# Shaping a nanobody for a MerR-family regulator

The target is a MerR-family transcriptional regulator from Leuconostoc, possibly just one domain of it. The binder is a 116-residue nanobody.

Target sequence: MQNYSISELARIFKITKYTIRHYVDEGLLSPEKNSVSGYYTFSETDLYRLYQILTFRKIGYAVKDIKKLFEQDNFTDVFRVAEAKVQDQINSLLATKRTIHTIIQSQENTKFDKIAFAERDDRFFNKCQTICWQRNS

Starting nanobody: QVQLVESGGGLVRTGGSLRLSCAASGSLSGFGLTKWYRQAPGLQREWIATITNYGTVLYASSVEGRFTGSRENEETVYLYLNNLEPEDTAVYYCEVLVLAAARSYWGQGTQVTVSS

This is the structural model for those sequences.
Amino acid sequence: MQNYSISELARIFKITKYTIRHYVDEGLLSPEKNSVSGYYTFSETDLYRLYQILTFRKIGYAVKDIKKLFEQDNFTDVFRVAEAKVQDQINSLLATKRTIHTIIQSQENTKFDKIAFAERDDRFFNKCQTICWQRNS
Amino acid sequence: QVQLVESGGGLVRTGGSLRLSCAASGSLSGFGLTKWYRQAPGLQREWIATITNYGTVLYASSVEGRFTGSRENEETVYLYLNNLEPEDTAVYYCEVLVLAAARSYWGQGTQVTVSS
Repeated sequence: MQNYSISELARIFKITKYTIRHYVDEGLLSPEKNSVSGYYTFSETDLYRLYQILTFRKIGYAVKDIKKLFEQDNFTDVFRVAEAKVQDQINSLLATKRTIHTIIQSQENTKFDKIAFAERDDRFFNKCQTICWQRNS
Repeated sequence: QVQLVESGGGLVRTGGSLRLSCAASGSLSGFGLTKWYRQAPGLQREWIATITNYGTVLYASSVEGRFTGSRENEETVYLYLNNLEPEDTAVYYCEVLVLAAARSYWGQGTQVTVSS
């Protein structure tokens, strides 16, 4: 199994070394410390664990809550709850997208009505010396 | 099941170039890493590059500056081998780590032979 430096993990996951060190300090990661260099060495197991930590962080779990999750014996229920939370976030974003769409449509309709009103008034009154025509009747 | 296929190996003269590919035949889910290794006869397998889902590449010092990794898409990764030397002769393997599953998959290898 390949070992990783903290710099390599930071590049792999696009996070700071400070973030990784914080997880070590909080006990979420337990890398080996090289007795010669004093630097941490992370295993592939640490790589998989870090991915789990980042997944929970991305959906809004606090570090202290992640620690509690890792202490539980039944991870299946933990991930089922996490999936439900993600589904709620998806539904909220879809609602936001619908709101934005409504705002766009409202602005386009207002602009269209203004243009149609101006063109109708200009055409209708300027050209209507002999024929009068009304679209709204 | 995921299957990985390396390709692009062959015979090339010193100073030449090759493009290796690692392609998944099957569904990969979640964040993964593609790692390249090589193994010359009678030697231990040597890690040479890691390519992330984001396209970030880590290189072993032995190949940095000569080899370039890139991700084509979620299923395919390339490794460009430039300025090849006889010491680069080996079977080249890819490994994909599927992080959510805590599992890895290996390809069968592709032979690279660099003649003097």

The target site comprises helical residues Glu8, Arg11, Ile12, Phe13, Glu44, Leu47, Tyr48, Tyr51 and Gln52, plus loop residues Gln2, Tyr4 and Lys14. Numbering is sequential along each chain, without an antibody scheme.

All structures and binding effects here are computed, not measured. Each mutant alters the best nanobody so far, called the working design, and is compared with it.

## Around the target's Ile12 and Tyr51

Problem: What would you expect from threonine 52 to asparagine, asparagine 53 to proline and alanine 102 to glycine?

Solution: Probably much weaker binding. No reliable complex emerges. Thr52 in CDR2 lay against target Ile12 and Ala102 in CDR3 against target Tyr48, so lost nonpolar contact may be responsible. Asn53 had no steady partner.

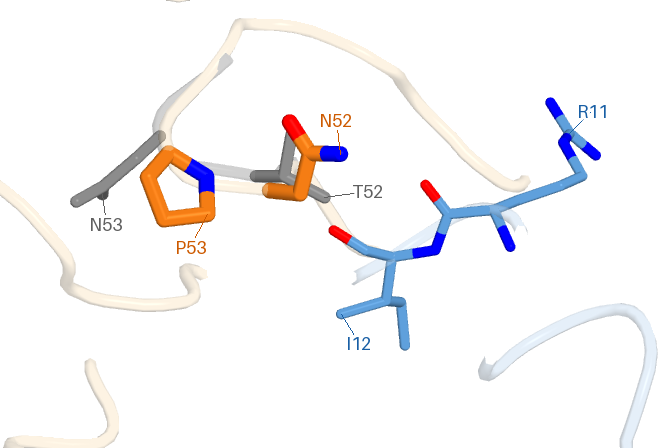
Threonine 52 to asparagine and asparagine 53 to proline, overlaid on the earlier pose near target Arg11 and Ile12, with old side chains gray, new ones orange and target residues blue. In every panel, a dashed line is a polar contact in that particular model; a bond that most other predictions lack is treated as absent in the text.

Problem: Do glycine 30 to tyrosine, phenylalanine 31 to tyrosine and valine 57 to glutamate reduce affinity?

Solution: Yes, predicted affinity falls sharply. The binding position becomes uncertain. Phe31 in CDR1 covered target Ile12, Phe13 and Tyr51, Gly30 grazed Tyr51, and Val57's backbone hydrogen-bonded to target Arg11. Two tyrosines may crowd this hydrophobic patch.

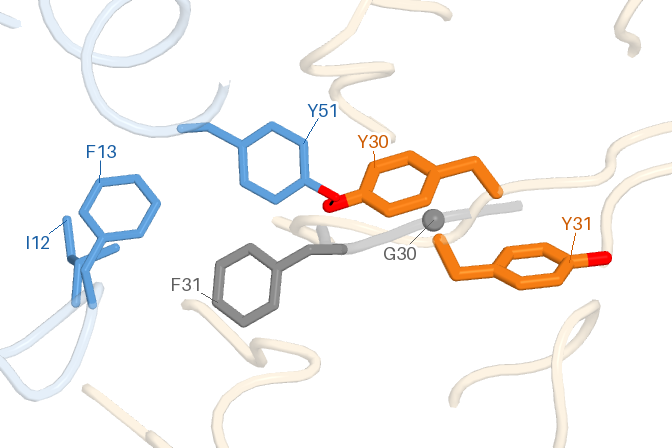
Phenylalanine 31 and glycine 30, each to tyrosine, near target Ile12, Phe13 and Tyr51.

Problem: What verdict would you give phenylalanine 31 to isoleucine with valine 57 to alanine?

Solution: Neutral; predicted binding is about flat, so the working design stays. Of Phe31's partners, Ile31 keeps only target Tyr51, without the backbone hydrogen bond. Ala57 preserves the backbone bond to target Arg11, while binder Lys35 loses its salt bridge to target Glu44. These losses leave the tie unexplained.

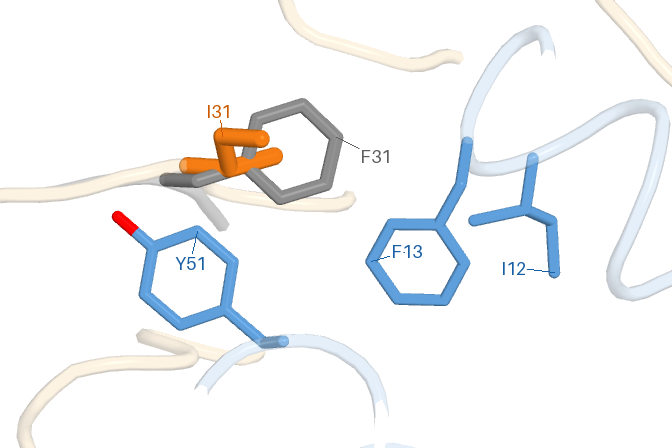
Phenylalanine 31 to isoleucine beside target Ile12, Phe13 and Tyr51.

## From the target's Gln2 to its Tyr48 helix

Problem: Should you prioritize glycine 30 to proline with threonine 50 to glutamine?

Solution: No; expected binding drops steeply. The nanobody finds no convincing placement. Gly30 only brushed target Tyr51, and Thr50 in CDR2 target Gln2, so loop strain or crowding seems likelier than lost contact.

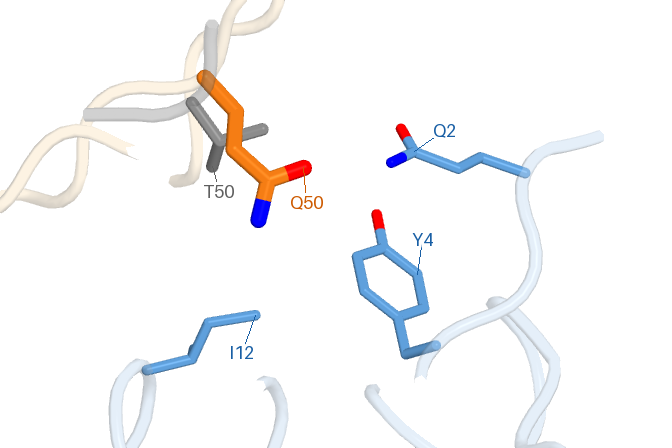
Threonine 50 to glutamine near target Gln2, Tyr4 and Ile12.

Problem: Do phenylalanine 31 to tryptophan, valine 98 to isoleucine and leucine 99 to glycine improve binding?

Solution: No, modelled binding is far worse. No dependable pose remains. Leu99 in CDR3 nestled among target Phe13, Leu47, Tyr48 and Tyr51, which glycine cannot fill. Tryptophan may also overfill Phe31's space; Val98 merely skimmed target Tyr48.

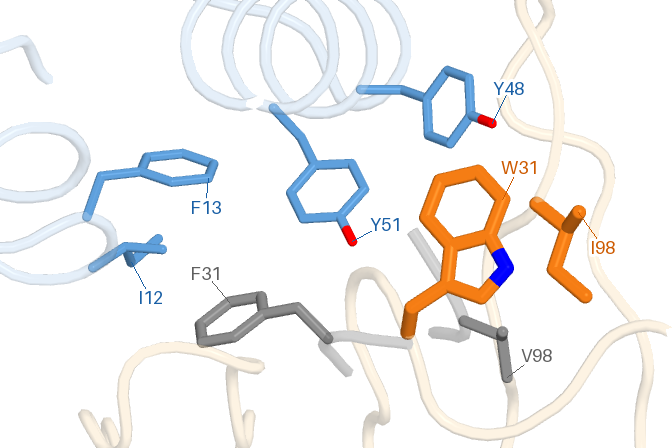
Phenylalanine 31 to tryptophan and valine 98 to isoleucine near target Ile12, Phe13, Tyr48 and Tyr51.

Problem: Is binding better or worse after threonine 50 to valine, threonine 56 to valine and leucine 58 to methionine?

Solution: Much worse, the prediction suggests. Docking becomes doubtful. Leu58 rested on target Glu8, Arg11 and Ile12, while both threonines made glancing contacts. The old contacts do not explain why such modest CDR2 changes cost so much.

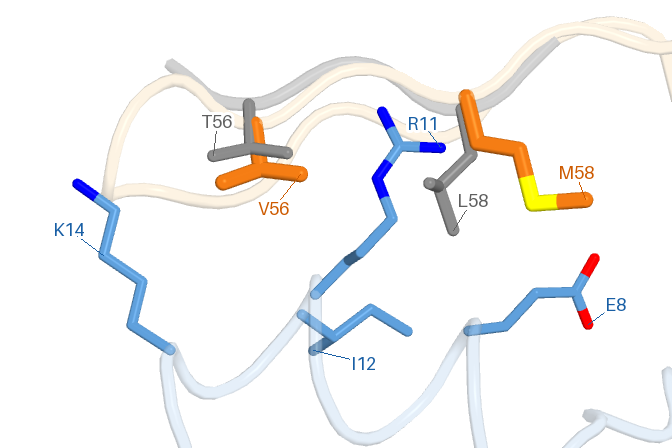
Leucine 58 to methionine and threonine 56 to valine, overlaid on the earlier pose near target Glu8, Arg11, Ile12 and Lys14.

Problem: What should glycine 30 to serine, threonine 50 to serine and leucine 99 to arginine do to binding?

Solution: Probably weaken it greatly. The model cannot settle on a complex. The serines replace marginal contacts, but arginine brings charge to Leu99's hydrophobic pocket, a plausible cause.

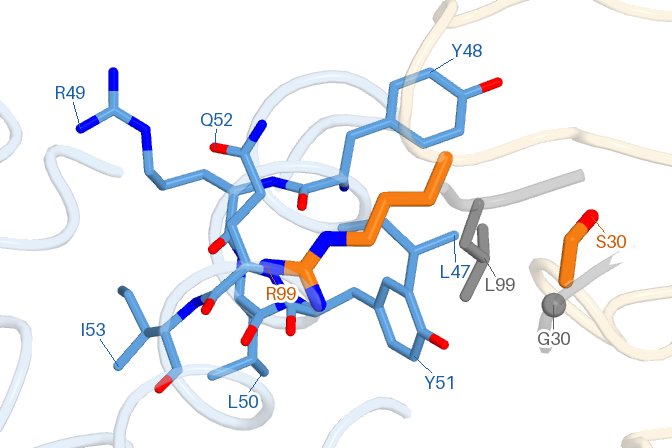
Leucine 99 to arginine and glycine 30 to serine, overlaid on the earlier pose near target Leu47, Tyr48 and Tyr51.

## The target's Tyr48 and Phe13

Problem: Do threonine 34 to asparagine, alanine 101 to arginine and alanine 102 to glutamine reduce affinity?

Solution: No, they raise predicted affinity, and this becomes the working design. Gln102 leans on target Tyr48 as alanine did, perhaps offering the ring more surface. Positions 34 and 101 have no steady target contact before or after. No single mutation can claim the gain.

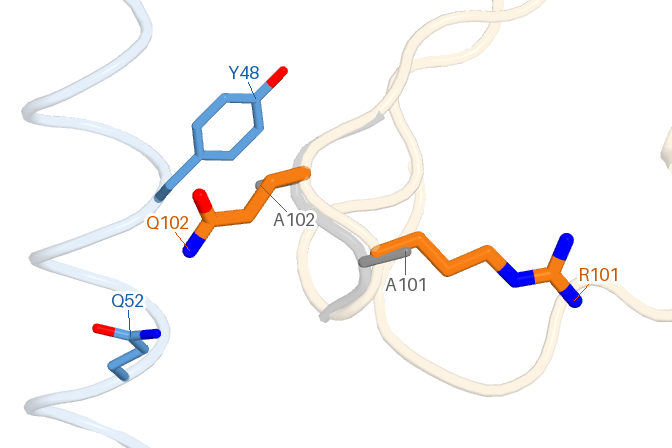
Alanine 102 to glutamine and alanine 101 to arginine near target Tyr48 and Gln52.

Problem: How would you judge tyrosine 54 to tryptophan with leucine 99 to asparagine?

Solution: Very unfavourable for computed binding. No trustworthy arrangement appears. Tyr54 in CDR2 lay along target Phe13 and Lys14, where tryptophan may fit poorly. Polar asparagine probably suits Leu99's pocket badly.

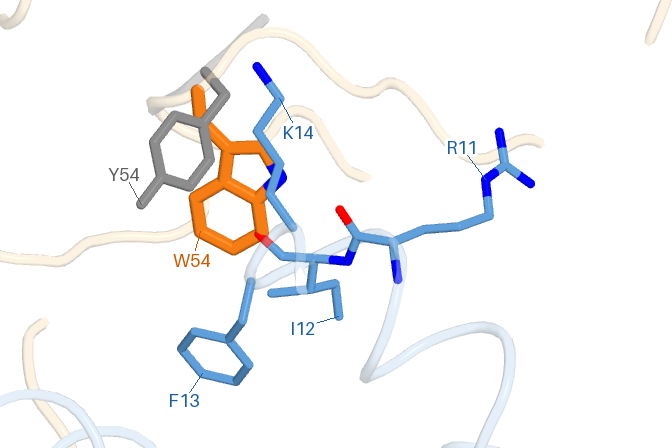
Tyrosine 54 to tryptophan, overlaid on the earlier pose near target Arg11, Ile12, Phe13 and Lys14.

Problem: Do threonine 56 to isoleucine, valine 57 to threonine and leucine 99 to glutamine deserve priority?

Solution: No; predicted binding plunges. The pose is again unresolved. Thr56 and Val57 only grazed target Arg11 in this working design, so suspicion falls on putting an amide in place of hydrophobic Leu99.

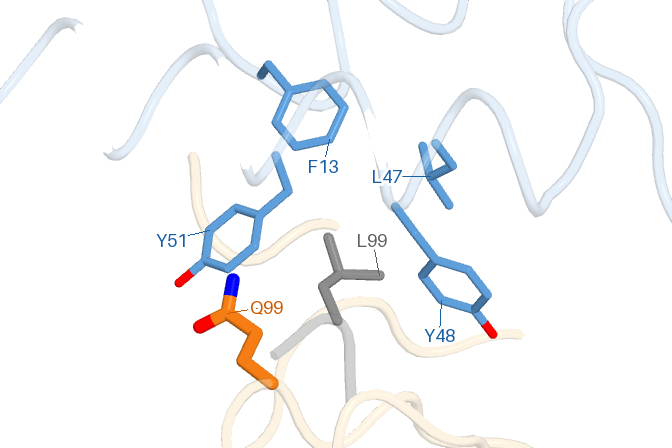
Leucine 99 to glutamine, overlaid on the earlier pose among target Phe13, Leu47, Tyr48 and Tyr51.

## The edge at the target's Arg11

Problem: Does threonine 56 to valine with leucine 58 to serine improve binding?

Solution: No, expected binding stays about the same, and neither is kept. Ser58 gives up target Glu8 and Ile12 and only brushes Arg11, but Val56 now rests against Arg11, perhaps compensating. Binder Lys35 loses its salt bridge to target Glu44 and gains contact with target Tyr4.

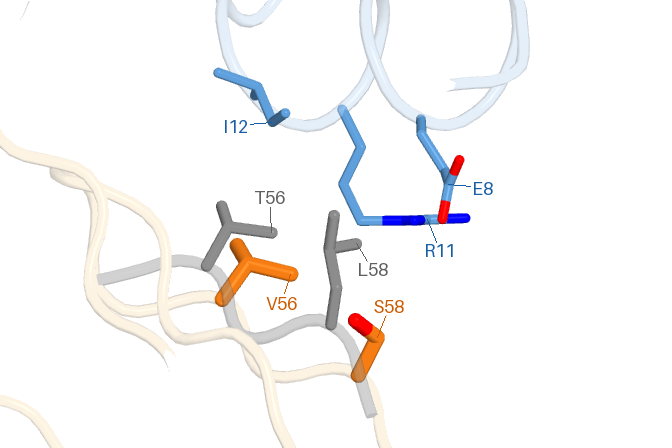
Leucine 58 to serine and threonine 56 to valine near target Glu8, Arg11 and Ile12.

Problem: Is binding better or worse after asparagine 53 to proline and threonine 56 to alanine?

Solution: Better, as modelled, and both join the working design. Position 53 still lacks a steady partner, and Ala56 drops threonine's faint contact with target Arg11. The binder's framework Trp47 gains a hydrogen bond to target Gln2, so the benefit may be indirect, through CDR2's shape. Proline 53 alone therefore seems unlikely to explain the first mutant's decline.

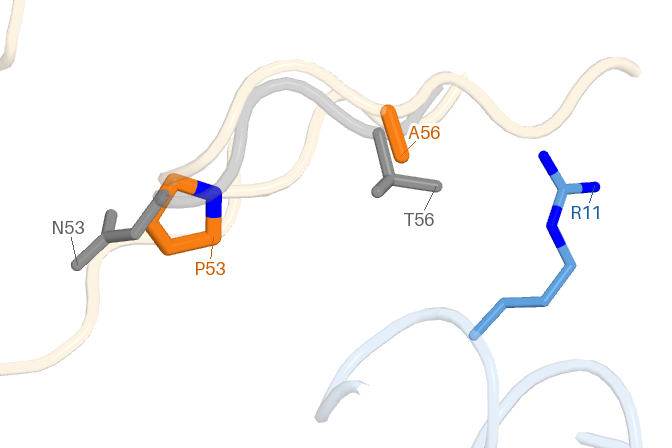
Threonine 56 to alanine and asparagine 53 to proline near target Arg11.

## Around the target's Leu47 and Glu44

Problem: What do you expect from leucine 58 to valine with leucine 99 to alanine?

Solution: Probably far weaker binding. The nanobody cannot be placed reliably. Both side chains shrink, but position 58 tolerated serine alongside Val56, which points toward an underfilled pocket at 99.

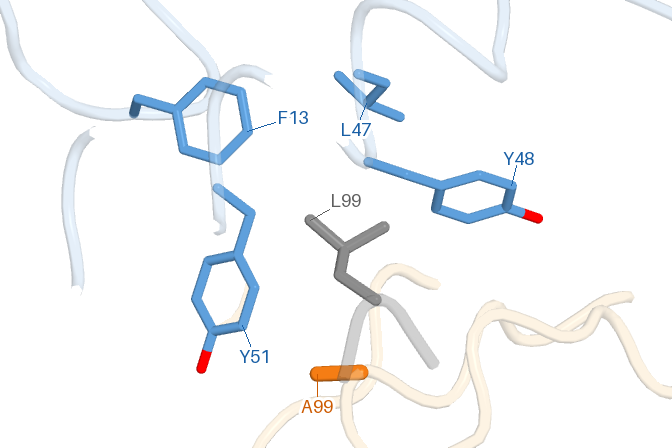
Leucine 99 to alanine, overlaid on the earlier pose among target Phe13, Leu47, Tyr48 and Tyr51.

Problem: Do threonine 50 to tyrosine, tyrosine 54 to phenylalanine and glutamate 95 to tyrosine reduce affinity?

Solution: Yes, predicted affinity falls. Tyr95 in CDR3 replaces a like-charge pairing with target Glu44 by a hydrogen bond, Tyr50 reaches target Tyr4 and Glu8, and Phe54 retains target Lys14. However, binder Trp47 loses target Gln2, and binder Leu58 loses target Ile12. The added rings may displace useful neighbours.

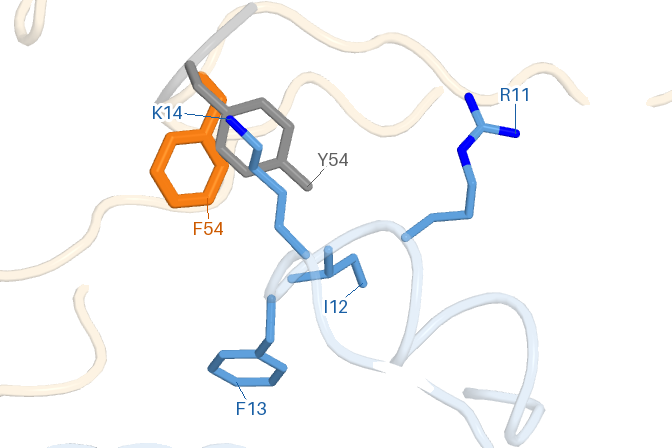
Tyrosine 54 to phenylalanine near target Arg11, Ile12, Phe13 and Lys14.

Problem: What is your verdict on leucine 97 to asparagine, leucine 99 to tyrosine and arginine 103 to phenylalanine?

Solution: Strongly unfavourable; computed binding goes well down. No credible complex forms. Leu97 lay against target Glu44 and Tyr48, and Arg103 skimmed Tyr48. Asparagine may sacrifice nonpolar contact, while tyrosine may be too large for Leu99's pocket.

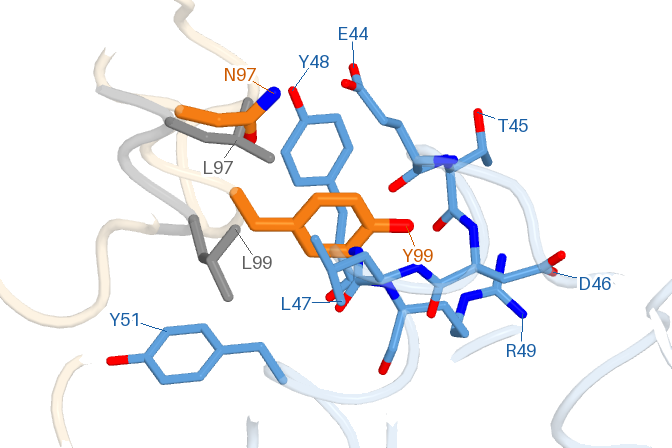
Leucine 99 to tyrosine and leucine 97 to asparagine, overlaid on the earlier pose near target Glu44, Leu47, Tyr48 and Tyr51.

## The whole interface

The best design carries Asn34, Pro53, Ala56, Arg101 and Gln102. Its predicted binding is far better than the start's, with moderate confidence in the interface.

Final nanobody: QVQLVESGGGLVRTGGSLRLSCAASGSLSGFGLNKWYRQAPGLQREWIATITPYGAVLYASSVEGRFTGSRENEETVYLYLNNLEPEDTAVYYCEVLVLARQRSYWGQGTQVTVSS

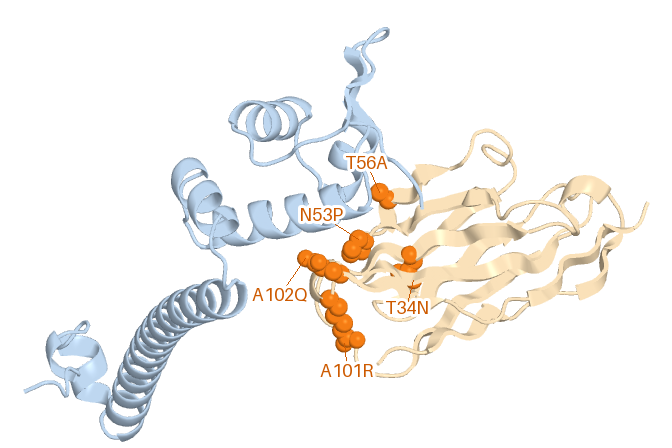
The final complex, with the target pale blue, the binder pale orange and side chains differing from the start as orange spheres.

The predictions favor a hydrophobic centre, with binder Leu99 among target Phe13, Leu47, Tyr48 and Tyr51, and binder Phe31 beside it, though isoleucine at 31 appears tolerable. Binder Leu33, Thr52 and Leu58 cover target Ile12, Tyr54 meets target Lys14, and Leu97 and Gln102 flank target Tyr48.

At the polar rim, the favored design uses Lys35 to bond with target Gln2, Tyr4 and Glu44, Trp47 to bond with Gln2, and Val57's backbone to hold target Arg11. Its gains come with changes at or beyond the interface's edge, including proline 53 paired with a small residue at 56.

Above all, the predictions discourage replacing Leu99, whether with smaller, polar, charged or aromatic residues. They also disfavor changing Gly30 or Thr50 and enlarging Phe31. Each warning remains an inference, since these mutations always came with others.